Substitutions in a nanobody against albonoursin synthase

The target is bacterial albonoursin synthase: MKFIELAEKRCSIRSFKPDPVPDVLLNEVLTAGSLAPTAKNLQPFQFIVVRAESGLDALSAAYPAPFLREAPVVIVVCVEAEKGWVRKRHDNKNYAEVDAAIAADHMTLAAADLGLGTCWIGAFDPGAVSEAMGLPDGVEPITMLPLGYPNMAGLAKIRKPLEDLVRYEHW

The starting nanobody, numbered sequentially along its chain, is: QVQLQESGGGLVQAGGSLRLSCAASGSVSSIDLTGWYRQAPGKQRELVAVIEGEETSYADSVKGRFTISRDNAKNTVYLQMDSLRPEDTAVYYCNAWIEPPKFSWYWGQGTQVTVSS

In silico complex, binder last:
């Protein structure tokens, strides 16, 4: 599959089959995330793989979207901000969240390539998810990715025209 | 306080039609992702239709027979159910992500749809 076709295919899936995700496929998804580029190769992220019922129930209580509990696996992508690269010589921007977002998106693309589905969830209460996962101080969840076989076709993508997103030479 | 209320259920003959409504009330600024679920006795709740913005998707079992739509002026989502079959008999629930005043997923109380042979 050409990468553009994969990018078009990957979409948010909000209905999952209960079928388990085979370990080999889960490992391929996680590996894709681990291969993301990061500032200074610092890799300031951690992936929490949740597949036990108690963990899935805890996440569902923290973010009660019906499709979250349907997925047989949820990957919680966390960032360790203190381990991120900081642009100290200029504006002190910390790139850890940028790095973790790239890793998470690599996982969504890999899942789609394997015939799995994901949904990028950002609208959760970070405190509730941190409590549910027992996250230590300094570790923050940036997204939850339910992972499973799609039960419904994804929604059609709507994107701005490319010319509205591209500028040449200057602002 | 934000509430979702389903209406429009009832008893109908096979092959007939019903239109369900899911109205949001209270201090609601917007309804975001909205889905219709159904639960038959002894069965798990299943998603049958979803709408986000103008995008829609349907379960295979209802595709071509059910149509989901939204009226933003009334904060109401509809499910038009045509060519009903006895296996469509269930309690139908709407579920929506609603922003102000509290960002969360809300469920309605459900409306019974019974399709007789």
């Amino acid at each position: 599959m050409k990468f553009i076709e994969l990018a078009e295919k990957r979409c948010s899936i909000r209905s999952f089959k209960p079928d388990p995700v085979p370990d080999v496929l889960l490992n391929e998804v996680l590996t894709a995330g681990s291969l993301a580029p990061t500032a200074k190769n610092l890799q300031p992220f951690q992936f929490i793989v949740v597949r036990a019922e108690s963990g899935l129930d805890a996440l569902s209580a923290a973010y009660p979207a019906p499709f979250l509990r349907e997925a047989p696996v949820v990957i919680v992508v966390c960032v360790e901000a203190e381990k991120g690269w900081v642009r100290k010589r200029h504006d002190n921007k910390n790139y850890a969240e940028v790095d973790a977002a790239i890793a998470a998106d690599h996982m969504t693309l890999a899942a789609a390539d394997l015939g799995l589905g994901t949904c990028w969830i950002g609208a959760f209460d970070p405190g509730a998810v941190s409590e549910a996962m027992g996250l230590p101080d300094g570790v923050e969840p940036i997204t939850m990715l339910p992972l499973g076989y799609p039960n419904m076709a994804g929604l059609a993508k709507i994107r701005k025209p490319l010319e509205d997103l591209v500028r040449y030479e200057h602002w | 306080q934000v509430q979702l209320q389903e209406s429009g259920g009832g008893l109908v003959q096979a092959g007939g039609s019903l239109r369900l409504s899911c109205a949001a009330s209270g201090s609601v600024s917007s309804i975001d992702l909205t889905g219709w679920y159904r639960q038959a006795p002894g069965k798990q709740r299943e998603l049958v239709a979803v709408i986000e913005g103008e995008e829609t998707s349907y379960a295979d079992s209802v595709k071509g027979r059910f149509t989901i739509s939204r009226d933003n002026a009334k904060n109401t989502v509809y499910l038009q159910m045509d060519s009903l079959r006895p296996e469509d008999t269930a309690v139908y629930y709407c579920n929506a992500w609603i922003e102000p005043p509290k960002f969360s997923w809300y469920w309605g109380q459900g409306t019974q749809v019974t399709v007789s042979s």

Every structure and outcome here is a computed prediction, and none comes from the lab.

Q: The starting binder has no reliable placement on the target, so its CDR2 residue Glu55 has no known partners. Is E55F predicted to undermine binding?

A: Yes, it is. The mutant also lacks a reliable placement, so no contact explains the loss. The start remains the best design so far.

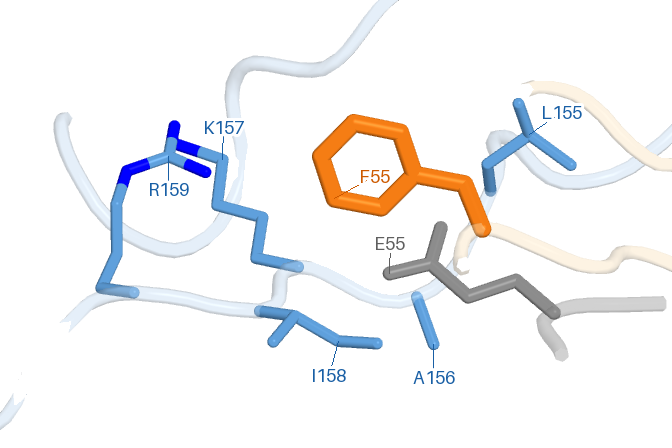
E55F beside target Leu155 to Arg159, with the old side chain gray, the new one orange and target residues blue. Only one of the repeated predictions is pictured each time, with dashes for its possible hydrogen bonds; the discussion ignores those that don't recur across predictions.

Q: Val28, in the binder's CDR1, likewise has no established contacts. Is V28I worse in predicted binding?

A: Yes, it is worse. Isoleucine adds just one carbon, but the complex stays too uncertain to show why that matters.

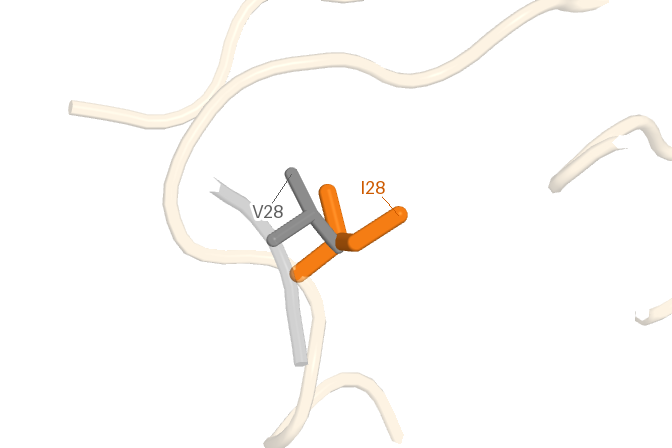
V28I, with the old binder overlaid on the new pose and no target residue near enough to draw.

Q: Leu33 is another CDR1 residue without a known partner. Can anyone tell me whether L33G loses or gains predicted affinity?

A: It loses. Glycine removes the side chain and may loosen the loop, though there is no dependable interface to check this against.

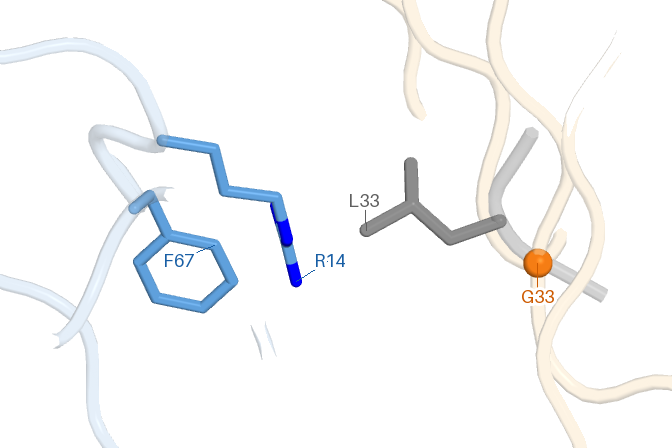
L33G with target Arg14 and Phe67.

Q: Say we engineer E52P into CDR2, where Glu52 has no assigned contacts. Is the prediction gain, loss or no real change?

A: Loss. Proline removes a charge and constrains the backbone, but the placement remains unsettled and the cause is unclear.

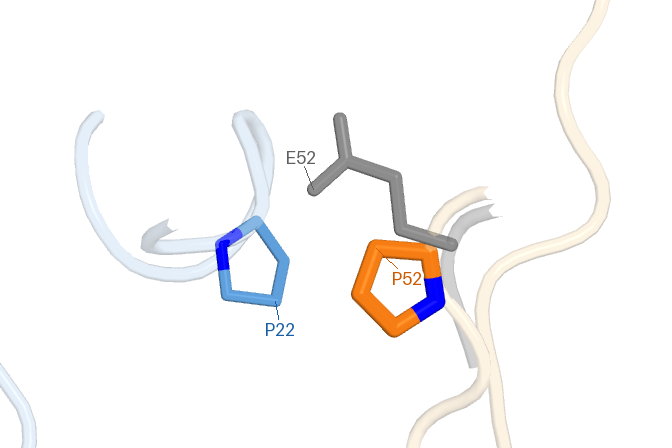
E52P with target Pro22, the old binder overlaid on the new pose.

Q: Neither Glu55 nor the binder's CDR3 residue Lys102 has a dependable partner. Does E55Q/K102R lose predicted affinity?

A: No, it gains a great deal and becomes the best design so far. A credible complex appears, with Gln55 lying against target Leu155, Ala156 and Ile158 and hydrogen bonding to the Ala156 backbone. A neutral amide plausibly suits this greasy loop better than a charge, while still bonding to it. Arg102 makes no consistent contact, but neither substitution is tested alone, so the credit stays shared.

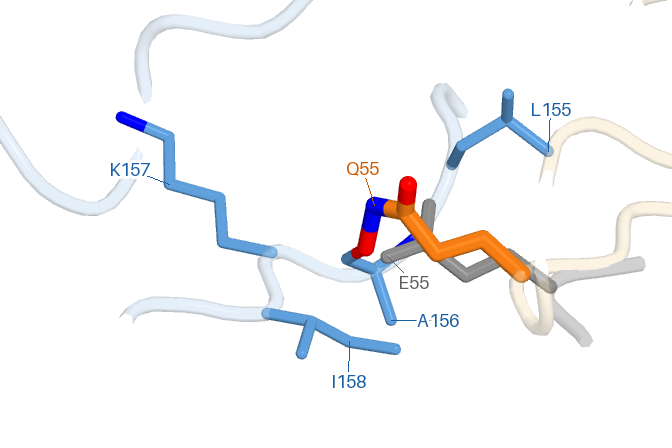
E55Q with target Leu155 to Ile158.

Q: In this new design, CDR2's Thr56 just grazes target Leu155. Does T56L undermine the predicted interface?

A: Yes, severely: the binder no longer has a clear position. Leucine's bulk or lack of a hydroxyl may disturb CDR2, though so light a contact explains little.

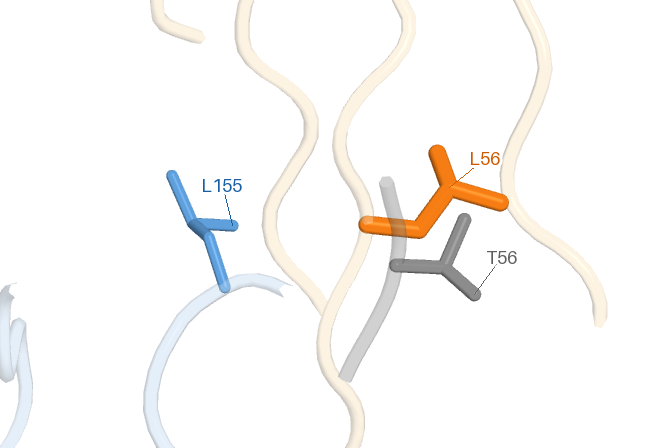
T56L with target Leu155.

Q: Thr56 brushes target Leu155, and the binder's Tyr58 brushes target Met152. Is T56V/Y58L worse in predicted binding than the best design so far?

A: Yes, it is worse. Both light contacts persist, but Gln55 no longer rests against target Ala156. The greasier pair may shift CDR2, and either substitution could be responsible.

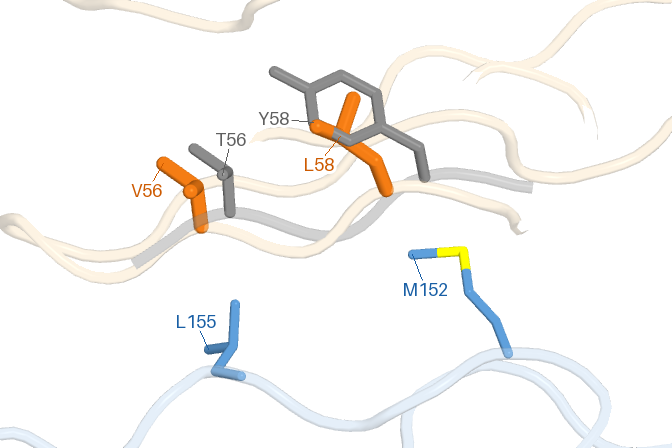
T56V/Y58L with target Met152 and Leu155.

Q: In CDR2, Val50 lightly touches target Met152 and Leu155, and Ala59 only skims Met152. Would you expect V50S/A59P to lose or gain affinity?

A: It is predicted to lose heavily, and the placement becomes unreliable. Serine gives up nonpolar surface and proline may distort the strand, but their effects cannot be separated.

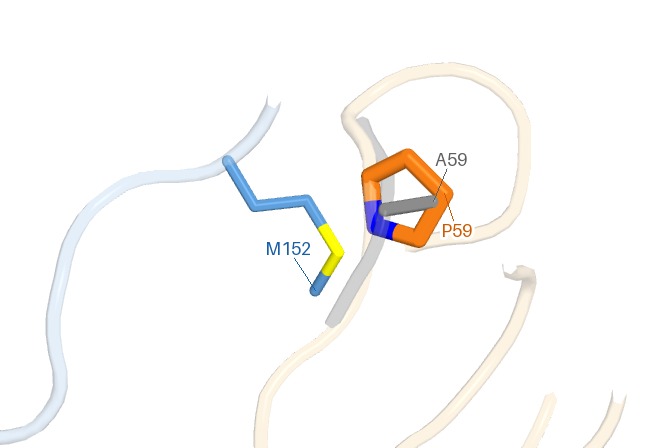
A59P with target Met152.

Q: The binder's Leu33 rests against target Arg14, and its Ser57, in CDR2, hydrogen bonds to the backbone of target Ala153. Say we make L33F/S57R: predicted gain, loss or no real change?

A: A large loss, with no trustworthy complex left. Both side chains grow, so crowding at either site is plausible.

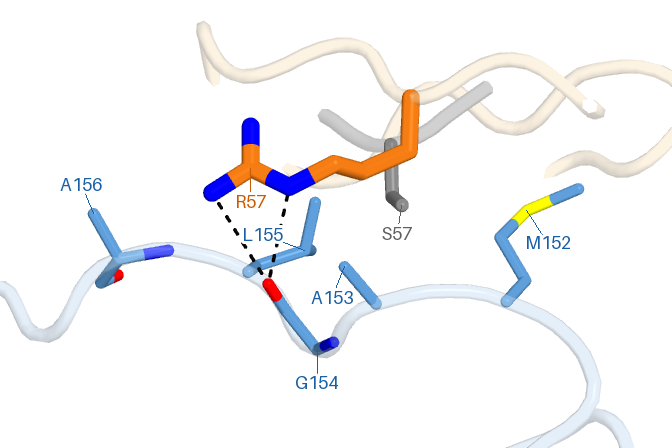
S57R with target Met152 to Ala156.

Q: Ser57 has its bond to target Ala153, and Tyr58 its faint contact with target Met152. Does S57K/Y58R lose predicted affinity?

A: Yes, much is lost, along with any clear docking. Two long, positive side chains probably fit poorly along this largely nonpolar stretch of the target.

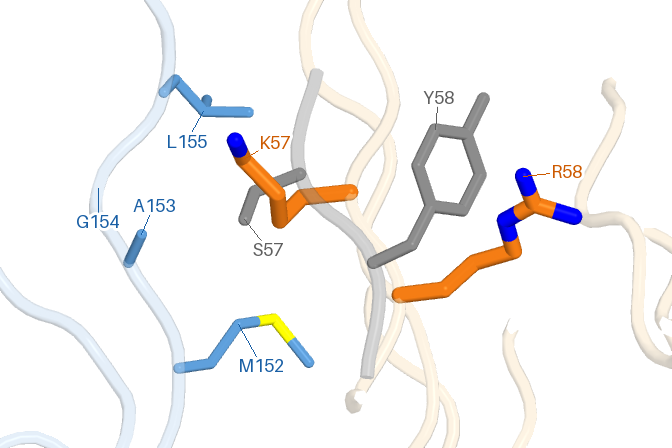
S57K/Y58R with target Met152 to Leu155.

Q: Leu33 meets target Arg14, while Trp105, in the binder's CDR3, lies across target Tyr63, Pro64, Ala65, Pro66 and Phe67. Is L33D/W105Q predicted to undermine binding?

A: Yes, badly, and the arrangement becomes uncertain. Glutamine probably cannot replace tryptophan's broad face on this patch of rings. Aspartate changes alongside it, so its own effect is unknown.

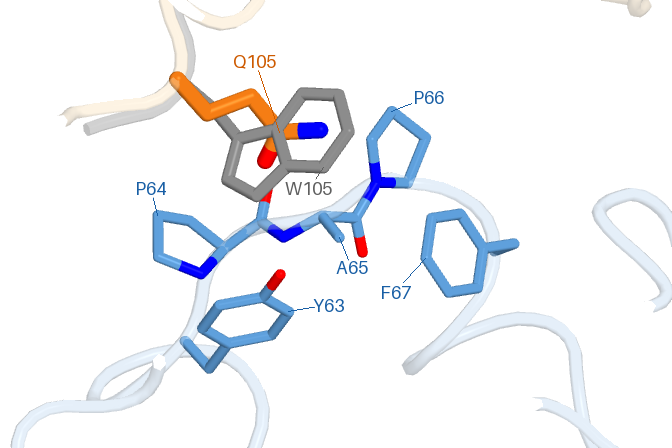
W105Q with target Tyr63 to Phe67, the mutant overlaid on the earlier design's pose.

Q: Asn95, at the base of the binder's CDR3, sits against target Pro66. Is N95F worse in predicted binding?

A: Yes, far worse, with no dependable placement. Aromatic rings often stack well on proline, but this site may have room only for something short.

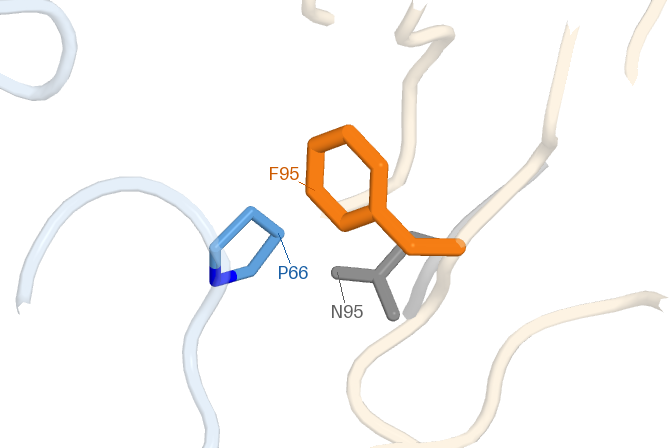
N95F with target Pro66.

Q: Thr56 skims target Leu155, and Ser57 bonds to the backbone of target Ala153. Who can tell me whether T56I/S57N loses or gains predicted affinity?

A: It loses a great deal, and the binder's position is again in doubt. Both residues become larger, which may keep CDR2 from settling against the target loop.

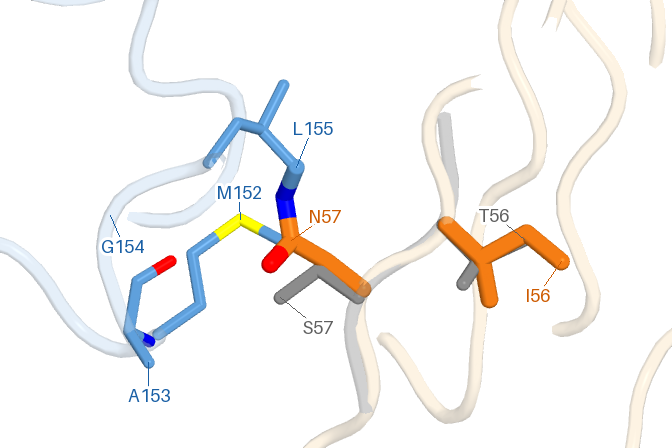
T56I/S57N with target Met152 to Leu155.

Q: Say we make S57T alone, keeping a hydroxyl where Ser57 bonds to target Ala153. Predicted gain, loss or no real change?

A: A large loss, and no convincing complex. Since the hydroxyl remains, the added methyl branch is the likely problem, suggesting very little room here.

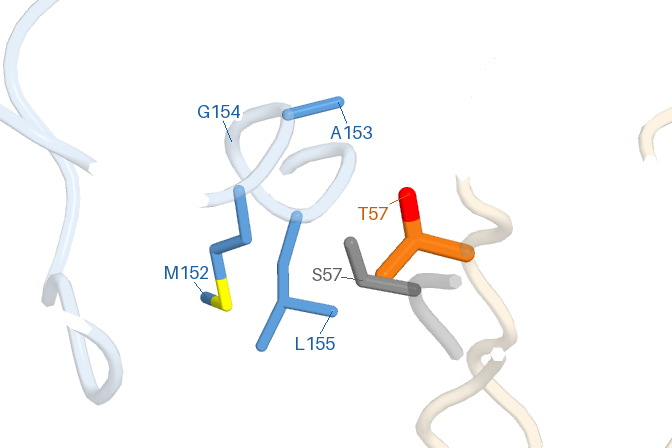
S57T with target Met152 to Leu155.

Q: S57A removes the hydroxyl that bonds to target Ala153. Does this mutant lose predicted affinity?

A: No, it gains, and becomes the best design so far. Ala57 nestles against target Leu155. The binder's Gln55 gives up its hydrogen bond to target Ala156, while Thr56 forms a backbone-to-backbone bond with that residue. Small size seems to matter more than the hydroxyl, which fits the losses in every mutant with a larger residue at 57.

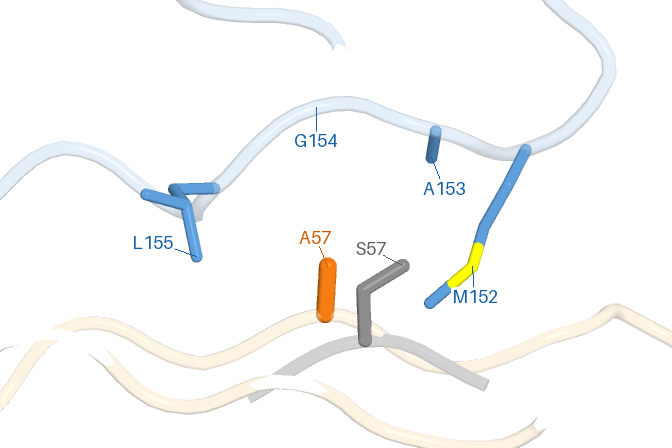
S57A with target Met152 to Leu155.

Q: With Ala57 in place, Asn95 still sits against target Pro66. Does N95E undermine the predicted binding?

A: Yes, greatly. Glu95 keeps the Pro66 contact, but the binder's Trp105 loses touch with target Tyr63. Like phenylalanine, glutamate is larger than asparagine and may disturb nearby packing, and its charge probably suits this nonpolar patch poorly.

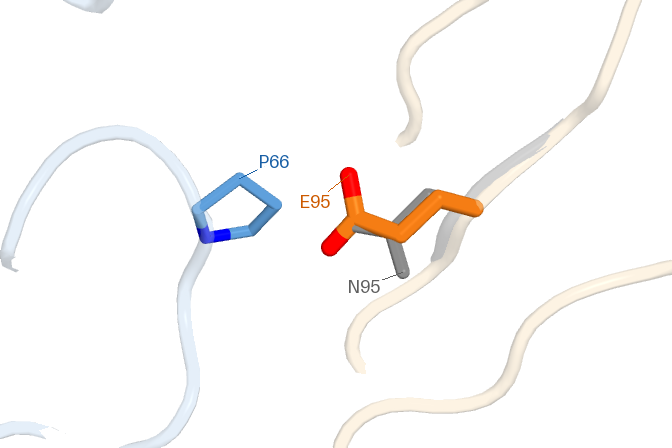
N95E with target Pro66.

Q: The binder's Leu33 still leans on target Arg14. Is L33E worse in predicted binding?

A: No, it is better, and becomes the best design so far. Glu33 keeps that contact and adds a salt bridge to Arg14, the likely source of the gain. The earlier aspartate mutant does not contradict this, since its side chain is shorter and it also lacks Trp105.

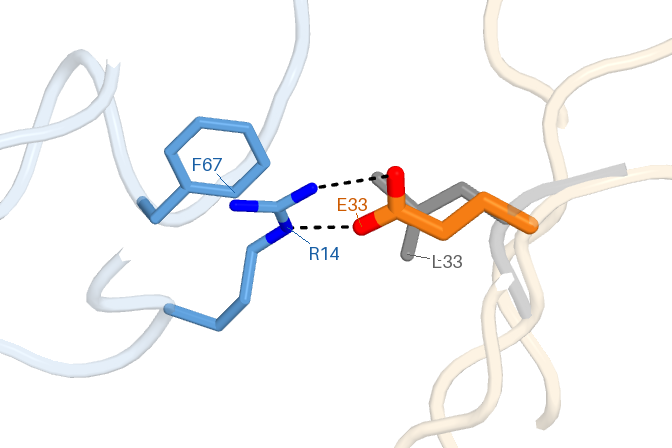
L33E with target Arg14 and Phe67.

Q: Glu54, in CDR2, makes only glancing contact with target Ile158. Can you tell me whether E54Y loses or gains predicted affinity?

A: It loses, so Glu54 stays. Tyr54 reaches Ile158 just as faintly, and the contacts offer no explanation for the loss.

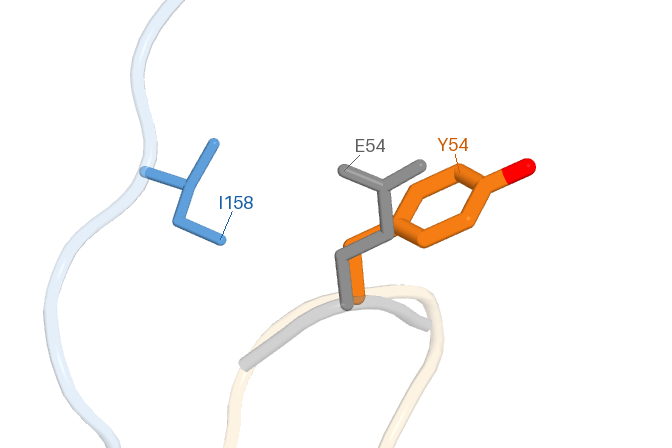
E54Y with target Ile158.

The best design overall carries L33E/E55Q/S57A/K102R. It has a confidently modelled interface and is predicted to bind far better than the start.

Its sequence is: QVQLQESGGGLVQAGGSLRLSCAASGSVSSIDETGWYRQAPGKQRELVAVIEGEQTAYADSVKGRFTISRDNAKNTVYLQMDSLRPEDTAVYYCNAWIEPPRFSWYWGQGTQVTVSS

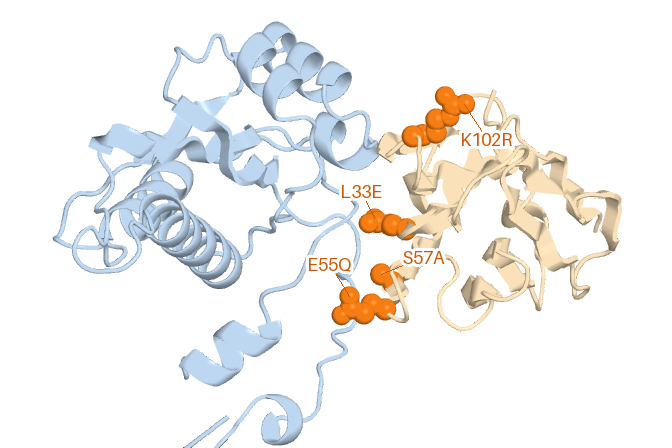
The final complex, with the target pale blue, the binder pale orange and side chains that differ from the start as orange spheres.

So what does this target want from a binder? Around target Arg14, the predictions favor acidic side chains with enough reach. The binder's Glu33 and Glu52 both form salt bridges to it, while Leu47 and Val50 supply nonpolar contact.

Along the target loop from Met152 to Arg159, they favor a close-fitting CDR2. Tiny Ala57 lies against target Leu155, and Thr56 pairs its backbone with that of target Ala156. In the final model, the neutral Gln55 contacts target Leu155 and Ile158 and hydrogen bonds to the Ile158 backbone and to Arg159.

Over target Tyr63 to Phe67, they favor aromatic faces around a compact, uncharged residue at 95. The binder's Trp105 covers much of this patch and hydrogen bonds to Tyr63, and Trp97 meets target Tyr63 and Ala123. Binder residues Tyr37, Asn95 and Trp107 gather around target Pro66.

The predictions argue against bulk or charge at 95, greasy replacements for Thr56 and a tyrosine at 54. They also warn against anything larger than serine at 57 and against giving up Trp105, although the evidence on Trp105, and some of that on 56 and 57, comes from paired substitutions.